Engineer: The binder covers a mostly helical surface of the addiction module toxin RelE, where lysines and arginine lie beside hydrophobic side chains, bordered by strands and a loop.

The target sequence is: MKIEQVPTFKRNVKKLKRKHYDMERLKKVVKLIVENDVEELKRKHKLGIIKGTRPTVWHVHVDRSYNDDWVLCYRIENNRLVLLLLTTGNHDVLKHIPY

The starting binder, an antibody Fv, is: VH: EVQLVQSGAEVKKPGASVKVSCKASGYTIIDDKMHWVRQAPGQGLEWIGGIDPYDGRTFYRRKFQGRVTMTADTSTSTVYMELSSLRSEDTAVYYCARLNVEDGAFDYWGQGTLVTVSS VL: DVQVTQSPSSLSASVGDRVTITCRSSESAQDGLDFQLLSWYLHKPGKAPQLLIYEASERESGVPDRFSGSGSGTDFTLTISSLQPEDFATYYCQQHHDHKATFGQGTKVEIK

The predicted pose of the binder on its target:
Amino acid sequence: MKIEQVPTFKRNVKKLKRKHYDMERLKKVVKLIVENDVEELKRKHKLGIIKGTRPTVWHVHVDRSYNDDWVLCYRIENNRLVLLLLTTGNHDVLKHIPY
Amino acid sequence: EVQLVQSGAEVKKPGASVKVSCKASGYTIIDDKMHWVRQAPGQGLEWIGGIDPYDGRTFYRRKFQGRVTMTADTSTSTVYMELSSLRSEDTAVYYCARLNVEDGAFDYWGQGTLVTVSS
Amino acid sequence: DVQVTQSPSSLSASVGDRVTITCRSSESAQDGLDFQLLSWYLHKPGKAPQLLIYEASERESGVPDRFSGSGSGTDFTLTISSLQPEDFATYYCQQHHDHKATFGQGTKVEIK
């Protein structure tokens, strides 16, 4: 599975780096998505969908240690050949999901 | 107007220690990391290590582990590198360089400090 | 440990020439989020190094557009499209890996 980013995702990761967020936690969740570990994503990361998106946008909680307010939105394209990382940050990023 | 100003040149004998300072201005030093890079005569750039002034964590190249200590004083916006048990091959120009945490690159460099180790 | 190798070690060129320098890493510079944490520097004797390119292909502010970077994973290229007199220097690539950095051995660009 090829990982791709959109500009919003890239900018928001850099903002989180400025706020001293632990990027290893985000990388761990992305790895679970690439491995299609749905059980772990549901149990520990609150895997769900963003209602009303076409194509489907998925969301997860990255880690509970940030007041459970760190989310990642992504899309899976081309029959799981591409993971497209859309945005990450606090729940306010859900108001303007790119694409 | 980010500036990194290093302490002056040093002449040391083998077995001594040297402590080089790097005073930062134009930004808040806990926002980025500070690394040290040296260049010996006729050699390329060699990374020594770095410090995160936010929490004081340090990361050293294995070659220097046990001989180098990096510290940060946030109240004076100054980072220090101390290298002990000096040898003639430690003769080099020592640079501090800011690691921009967004870009993963050294965007600002100090002017360099020549350390000469001679008997 | 990450090893970073540049090629060539030196080259001779004339003003106006196109120059290409390659950088190869023993480990992928791609992080788990698809950032390419590889940068390029220019270094002249008696001066501090100067950042040219970060994230493999992003030009630092104030760097002329004749400098460009490309590549991903383990193989990267710096290109100078038309060499200028001020470009005769030694060039370094550098990989940022986690909290550490590794420089290439350098490529000296000399007047032919």
């Amino acid at each position: 599975m090829k990982i791709e980013q959109v500009p919003t995702f890239k900018r928001n990761v850099k903002k989180l780096k400025r706020k001293h967020y632990d990027m290893e936690r985000l990388k761990k969740v992305v790895k679970l998505i690439v491995e299609n570990d749905v059980e772990e994503l549901k149990r520990k990361h609150k895997l769900g969908i963003i209602k009303g998106t076409r194509p489907t946008v998925w969301h997860v909680h990255v880690d509970r240690s940030y007041n459970d307010d760190w989310v990642l939105c992504y899309r899976i394209e081309n029959n799981r050949l591409v993971l497209l990382l859309l945005t990450t940050g606090n729940h306010d990023v859900l108001k303007h999901i790119p694409y | 107007e980010v500036q990194l100003v290093q302490s002056g040149a040093e002449v040391k004998k083998p077995g001594a220690s040297v402590k080089v300072s790097c005073k930062a201005s134009g930004y808040t030093i806990i926002d980025d990391k500070m690394h040290w890079v040296r260049q010996a005569p006729g050699q390329g750039l060699e990374w020594i290590g770095g410090i995160d002034p936010y929490d004081g964590r340090t990361f050293y190249r294995r070659k220097f582990q046990g001989r180098v200590t990096m510290t940060a004083d946030t109240s004076t916006s100054t980072v220090y590198m101390e290298l002990s048990s000096l040898r003639s091959e430690d003769t080099a120009v020592y640079y501090c360089a800011r690691l921009n945490v967004e870009d993963g690159a050294f965007d600002y460099w100090g002017q360099g400090t020549l350390v000469t180790v001679s008997s | 440990d990450v090893q970073v190798t540049q090629s060539p070690s030196s080259l001779s060129a004339s003003v106006g020439d196109r120059v290409t320098i390659t950088c190869r890493s023993s480990e992928s510079a791609q992080d788990g989020l698809d950032f390419q944490l590889l940068s390029w520097y220019l270094h002249k004797p008696g001066k501090a190094p100067q950042l040219l390119i970060y994230e493999a292909s992003e030009r630092e502010s104030g760097v002329p557009d004749r400098f460009s970077g490309s590549g991903s994973g383990t193989d990267f290229t710096l290109t100078i499209s038309s060499l200028q007199p001020e470009d005769f220097a030694t060039y370094y690539c550098q990989q940022h890996h986690d909290h550490k950095a590794t420089f290439g051995q350098g490529t000296k660009v000399e007047i032919k």

Analyst: All structures and binding outcomes here are computed predictions, not measurements. H: and L: mark the binder's heavy and light chains, and target residues have no prefix. Numbering runs sequentially along each chain, without an antibody scheme.

Engineer: Does H:D31Y+H:D32P make this a better binder?

Analyst: No, it is predicted to be far worse. In CDR-H1 of the parent sequence, the H:D31 backbone hydrogen-bonds to R18 and H:D32 forms a salt bridge with it. The mutant cannot be placed reliably. Proline removes the bridging charge and may distort the loop, but its effect cannot be separated from the tyrosine's.

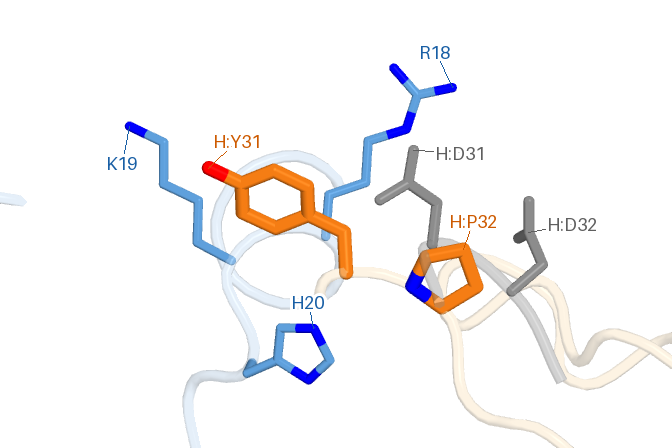
H:D31Y+H:D32P is shown near R18, K19 and H20, with old side chains gray, new ones orange and target residues blue. Only one of the repeated predictions is pictured each time, with dashes for its possible hydrogen bonds; only those that persist from model to model count as bonds in the text.

Engineer: Relative to the parent sequence, would L:L33M be expected to raise or lower binding?

Analyst: Lower it, most likely. This CDR-L1 leucine rests against F9, L26, K27 and V30, and its backbone hydrogen-bonds to Q5. Methionine reaches V13 and M23 but gives up V30 and that bond. L:D34 gains a salt bridge to K27, while L:F35 loses K10 and V13. The branched leucine may seat the loop better.

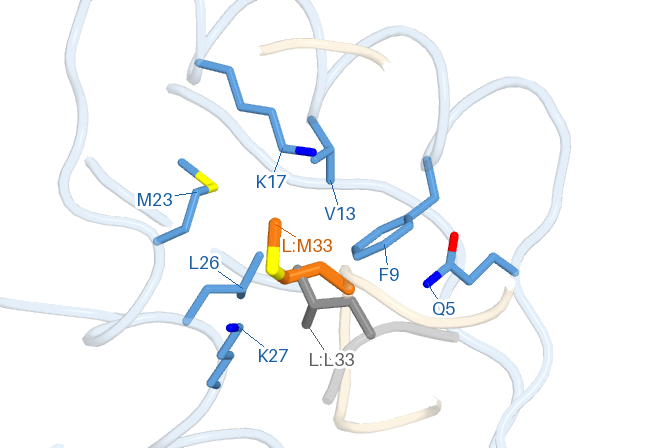
L:L33M is shown with Q5, F9, V13, M23, L26 and K27.

Engineer: Verdict on H:V101D+H:E102Y?

Analyst: Strongly detrimental, as modelled. In CDR-H3, H:V101 only grazes K17 and R18, while H:E102 lies along K14 and R18 and pairs with the arginine's charge. No dependable pose emerges for the mutant. Losing that salt bridge is a plausible cause, though either substitution could contribute.

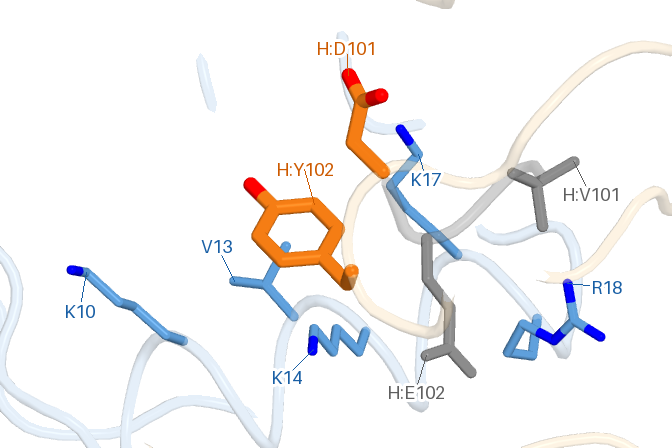
H:V101D+H:E102Y is shown near K14, K17 and R18.

Engineer: Is L:F35H expected to increase affinity?

Analyst: No; a large decrease is expected. This CDR-L1 phenylalanine sits against Q5, K10 and V13, and with histidine the binder's placement is uncertain. A smaller, more polar ring probably suits the valine and the lysine's hydrocarbon stem poorly.

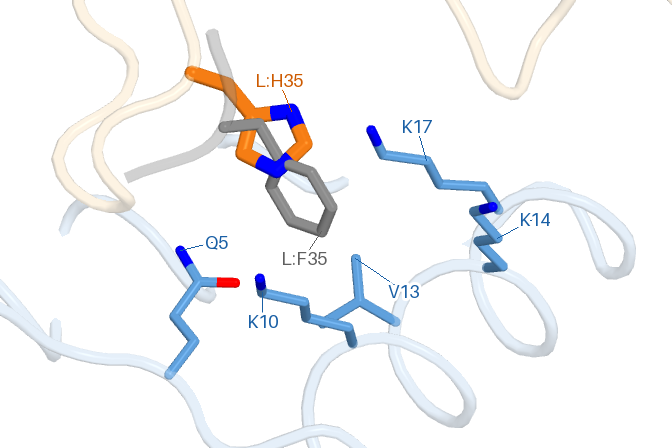
L:F35H is shown with Q5, K10 and V13.

Engineer: Imagine a mutant differing from the parent sequence only by H:V101D+L:L33D. How would its affinity compare?

Analyst: Much lower, by prediction. Aspartates replace the valine at the edge of K17 and R18 and the leucine against F9, L26 and V30, leaving no trustworthy pose. Burying a charge in that hydrophobic patch is probably costly, but neither substitution is tested alone.

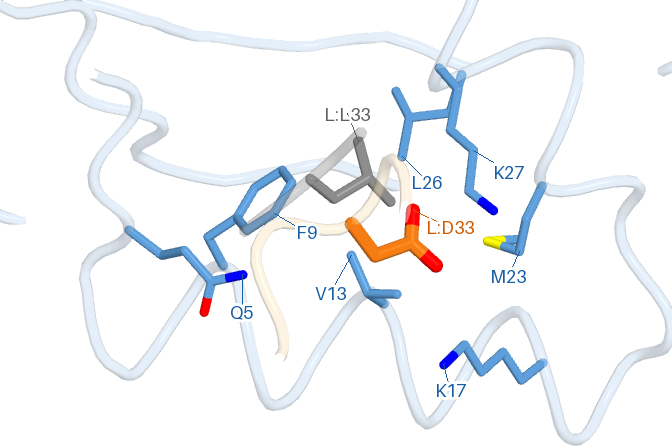
L:L33D, laid onto the earlier design's pose, is shown near F9, L26 and K27.

Engineer: Does H:I30T+H:D55R+L:F35Y make a better binder?

Analyst: Yes, it is predicted to, and this mutant becomes the parent sequence. H:I30 only brushes H20, whereas H:T30 hydrogen-bonds to it through its own backbone. In CDR-H2, H:D55 has no stable contact, whereas the longer H:R55 bonds to the backbone of H20. L:Y35 keeps Q5 and V13 but loses K10, and L:E55 loses its salt bridge to K14. The new bonds to H20 may outweigh those losses, though no single substitution can take the credit.

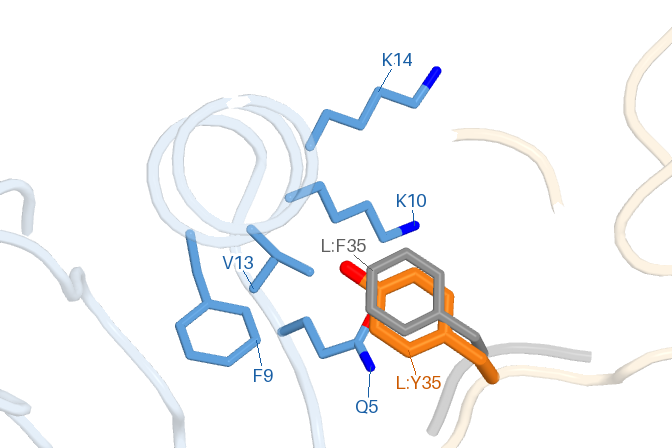
L:F35Y is shown with Q5, K10 and V13.

Engineer: Would H:Y54N+H:R55G+L:Y54Q be expected to raise or lower binding?

Analyst: Lower it sharply, most likely. H:Y54 leans on H20, H:R55 bonds to that residue's backbone, and the framework residue L:Y54 skims K14. The mutant has no reliable placement. Shortening both CDR-H2 side chains may release the target's loop, but the individual effects are unresolved.

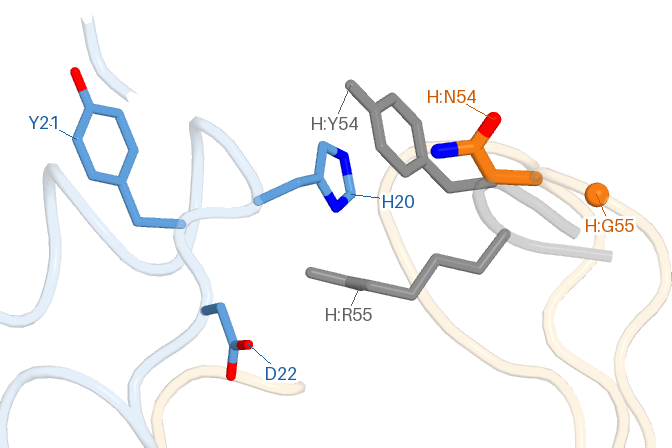
H:Y54N+H:R55G, laid onto the earlier design's pose, is shown with H20, Y21 and D22.

Engineer: Verdict on L:Y35L?

Analyst: Detrimental, in the prediction. Tyrosine covers Q5 and V13, while leucine only just reaches Q5. H:R55 gains contact with H20, which does not make up the difference. A broad aromatic ring seems to fill this site better than a branched hydrophobic chain.

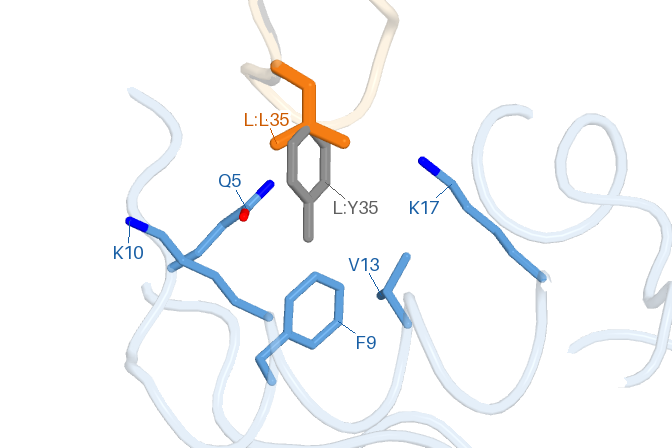
L:Y35L is shown near Q5, K10 and V13.

Engineer: Is H:R55Y expected to increase affinity?

Analyst: No; a steep drop is expected. Arginine hydrogen-bonds to the H20 backbone, and the tyrosine mutant yields no convincing complex. A rigid ring may be unable to reach that backbone as the flexible arginine does.

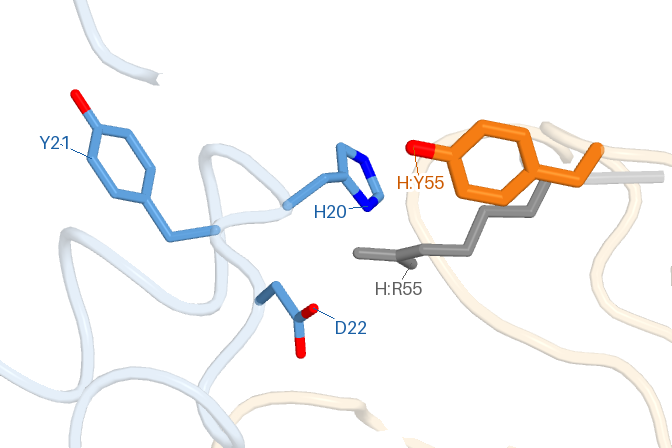
H:R55Y, laid onto the earlier design's pose, is shown beside H20, Y21 and D22.

Engineer: Suppose the only differences from the parent sequence are L:Y35H+L:Y54K. How would affinity compare?

Analyst: Predicted affinity is far lower. L:Y35 contacts Q5 and V13, and L:Y54 lightly touches K14; the mutant's contacts are uncertain. Histidine here also fares badly alone on the starting sequence, and a lysine near K14 could add repulsion.

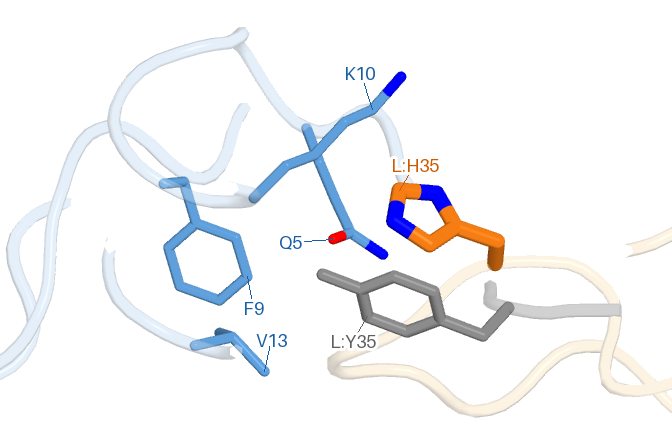
L:Y35H is shown with Q5, F9, K10 and V13.

Engineer: Does H:G104E+L:Y35F improve the binder?

Analyst: Yes, by prediction, and both substitutions enter the parent sequence. H:G104 has no lasting contact, while glutamate forms a salt bridge with K17. The restored phenylalanine adds K10 to Q5 and V13. Nearby, L:L33 gains contact with F9, and L:D34 meets E4 and bonds to the Q5 backbone. Charge pairing and closer packing may both help, in unknown shares.

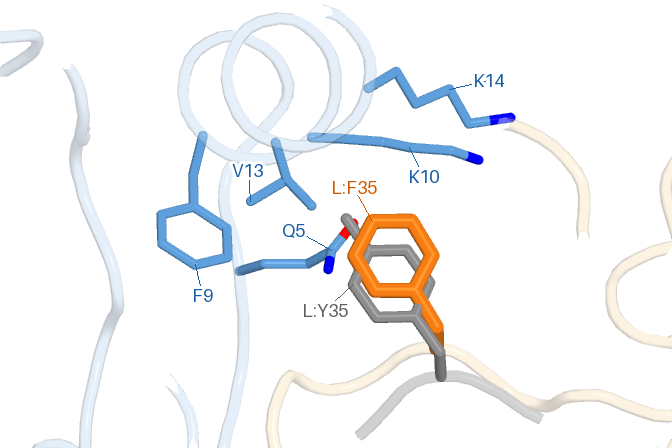
L:Y35F is shown with Q5, F9, K10 and V13.

Engineer: Should L:D31E raise or lower predicted binding?

Analyst: Lower it, most likely. Aspartate rests against K27, but the longer glutamate finds no steady partner. L:L33 loses its bond to Q5, and L:D34 its packing against I3 and E4. H:R55 gains a hydrogen bond to the Y21 backbone and L:H99 one to E24, though L:D98 comes near that glutamate's like charge. The extra length may unsettle CDR-L1.

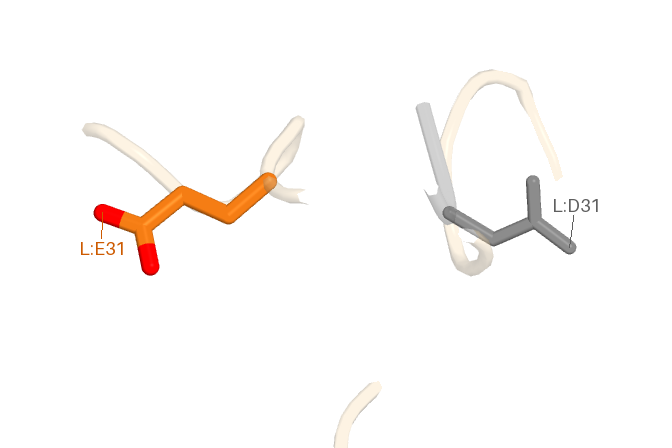
L:D31E is shown with the old binder laid onto the new pose and no target residue close enough to draw.

Engineer: Verdict on L:D34A?

Analyst: Beneficial, as modelled, so it joins the parent sequence. Aspartate contacts I3, E4 and Q5 and bonds to the Q5 backbone. Alanine keeps just the packing against I3 and Q5, while L:L33 trades V30 for V13. Removing a negative charge beside E4 and the hydrophobic I3 may be worth more than the hydrogen bond.

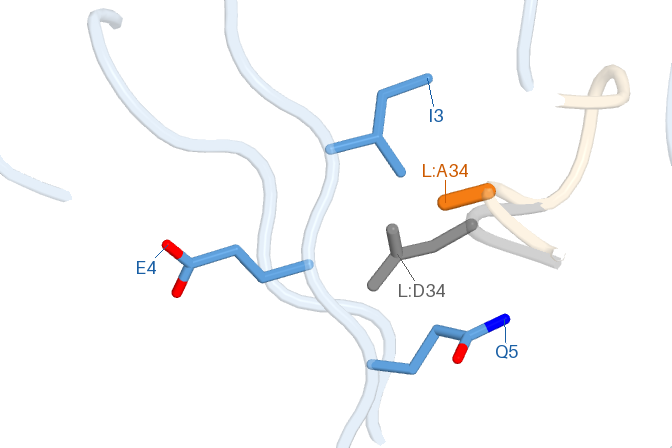
L:D34A is shown with I3, E4 and Q5.

Engineer: Is L:D31P expected to increase affinity?

Analyst: No; a large decrease is expected. In this background both residues merely graze K27, so that contact explains little. Elsewhere, L:L33 loses V13, its backbone bond to Q5 passes to L:A34, H:T30 loses its bond to H20, and L:D98 approaches E24. Proline's constrained backbone may reshape the loop and shift the binder.

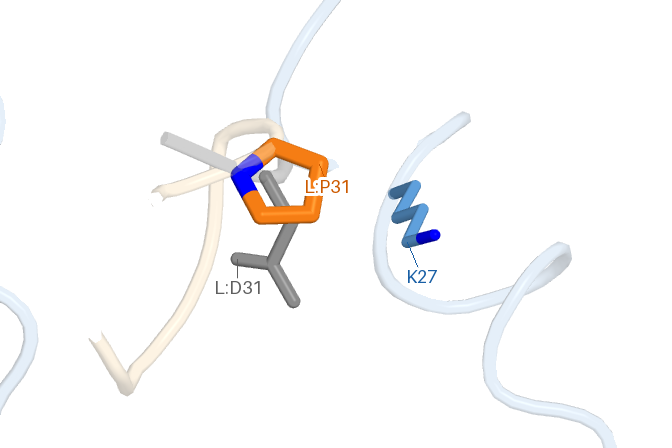
L:D31P is shown beside K27.

Engineer: Imagine the parent sequence with L:L33K+L:F35V. How would its affinity compare?

Analyst: Its computed affinity is much lower. Leucine bonds to Q5 through its backbone and nestles among F9, V13, L26 and K27, whereas lysine holds no stable contact. Valine keeps only a glancing touch on Q5 where phenylalanine spans Q5, K10 and V13. Both losses of packing probably matter.

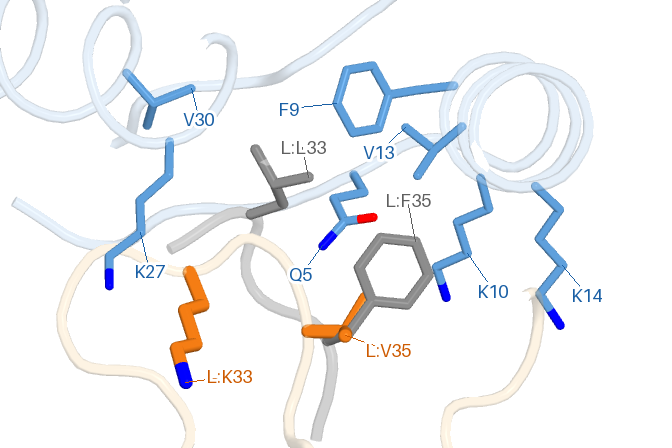
L:L33K+L:F35V is shown with Q5, F9, K10, V13 and K27.

Engineer: Which mutant ranks best overall?

Analyst: The one carrying H:I30T+H:D55R+H:G104E+L:D34A, with L:F35 as at the start. It is predicted to bind far better than the starting design, and its interface is modelled with confidence.

Its sequence is: VH: EVQLVQSGAEVKKPGASVKVSCKASGYTITDDKMHWVRQAPGQGLEWIGGIDPYRGRTFYRRKFQGRVTMTADTSTSTVYMELSSLRSEDTAVYYCARLNVEDEAFDYWGQGTLVTVSS VL: DVQVTQSPSSLSASVGDRVTITCRSSESAQDGLAFQLLSWYLHKPGKAPQLLIYEASERESGVPDRFSGSGSGTDFTLTISSLQPEDFATYYCQQHHDHKATFGQGTKVEIK

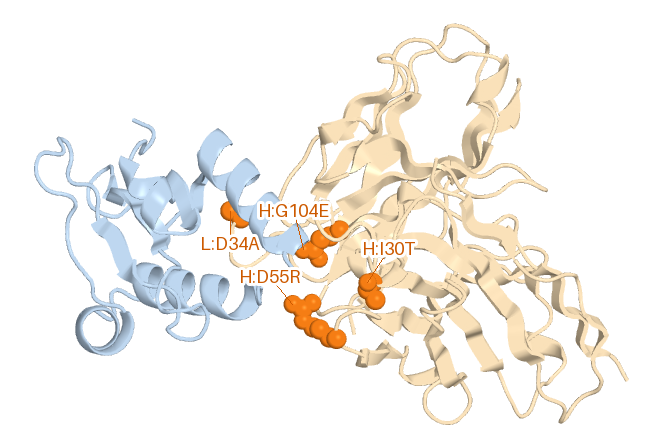
The whole final complex is shown with the target pale blue, the binder pale orange and side chains that differ from the start as orange spheres.

Engineer: What does this target want from a binder?

Analyst: The predictions favor acids facing the basic helix: H:D32 and H:E102 at R18, H:D103 and L:E55 at K14, and H:E104 at K17. At H20 they favor the H:Y54 ring and hydrogen bonds from H:R55 and the H:T30 backbone, although of all these only H:R55 is varied alone. On the hydrophobic patch they favor leucine at L:33, a small uncharged alanine at L:34 and an aromatic ring at L:35, phenylalanine in the best design.

They disfavor histidine or leucine at L:35, methionine at L:33, tyrosine at H:55, and glutamate or proline in place of L:D31. Charges at L:33 also look worth avoiding, though that evidence comes only from combined substitutions.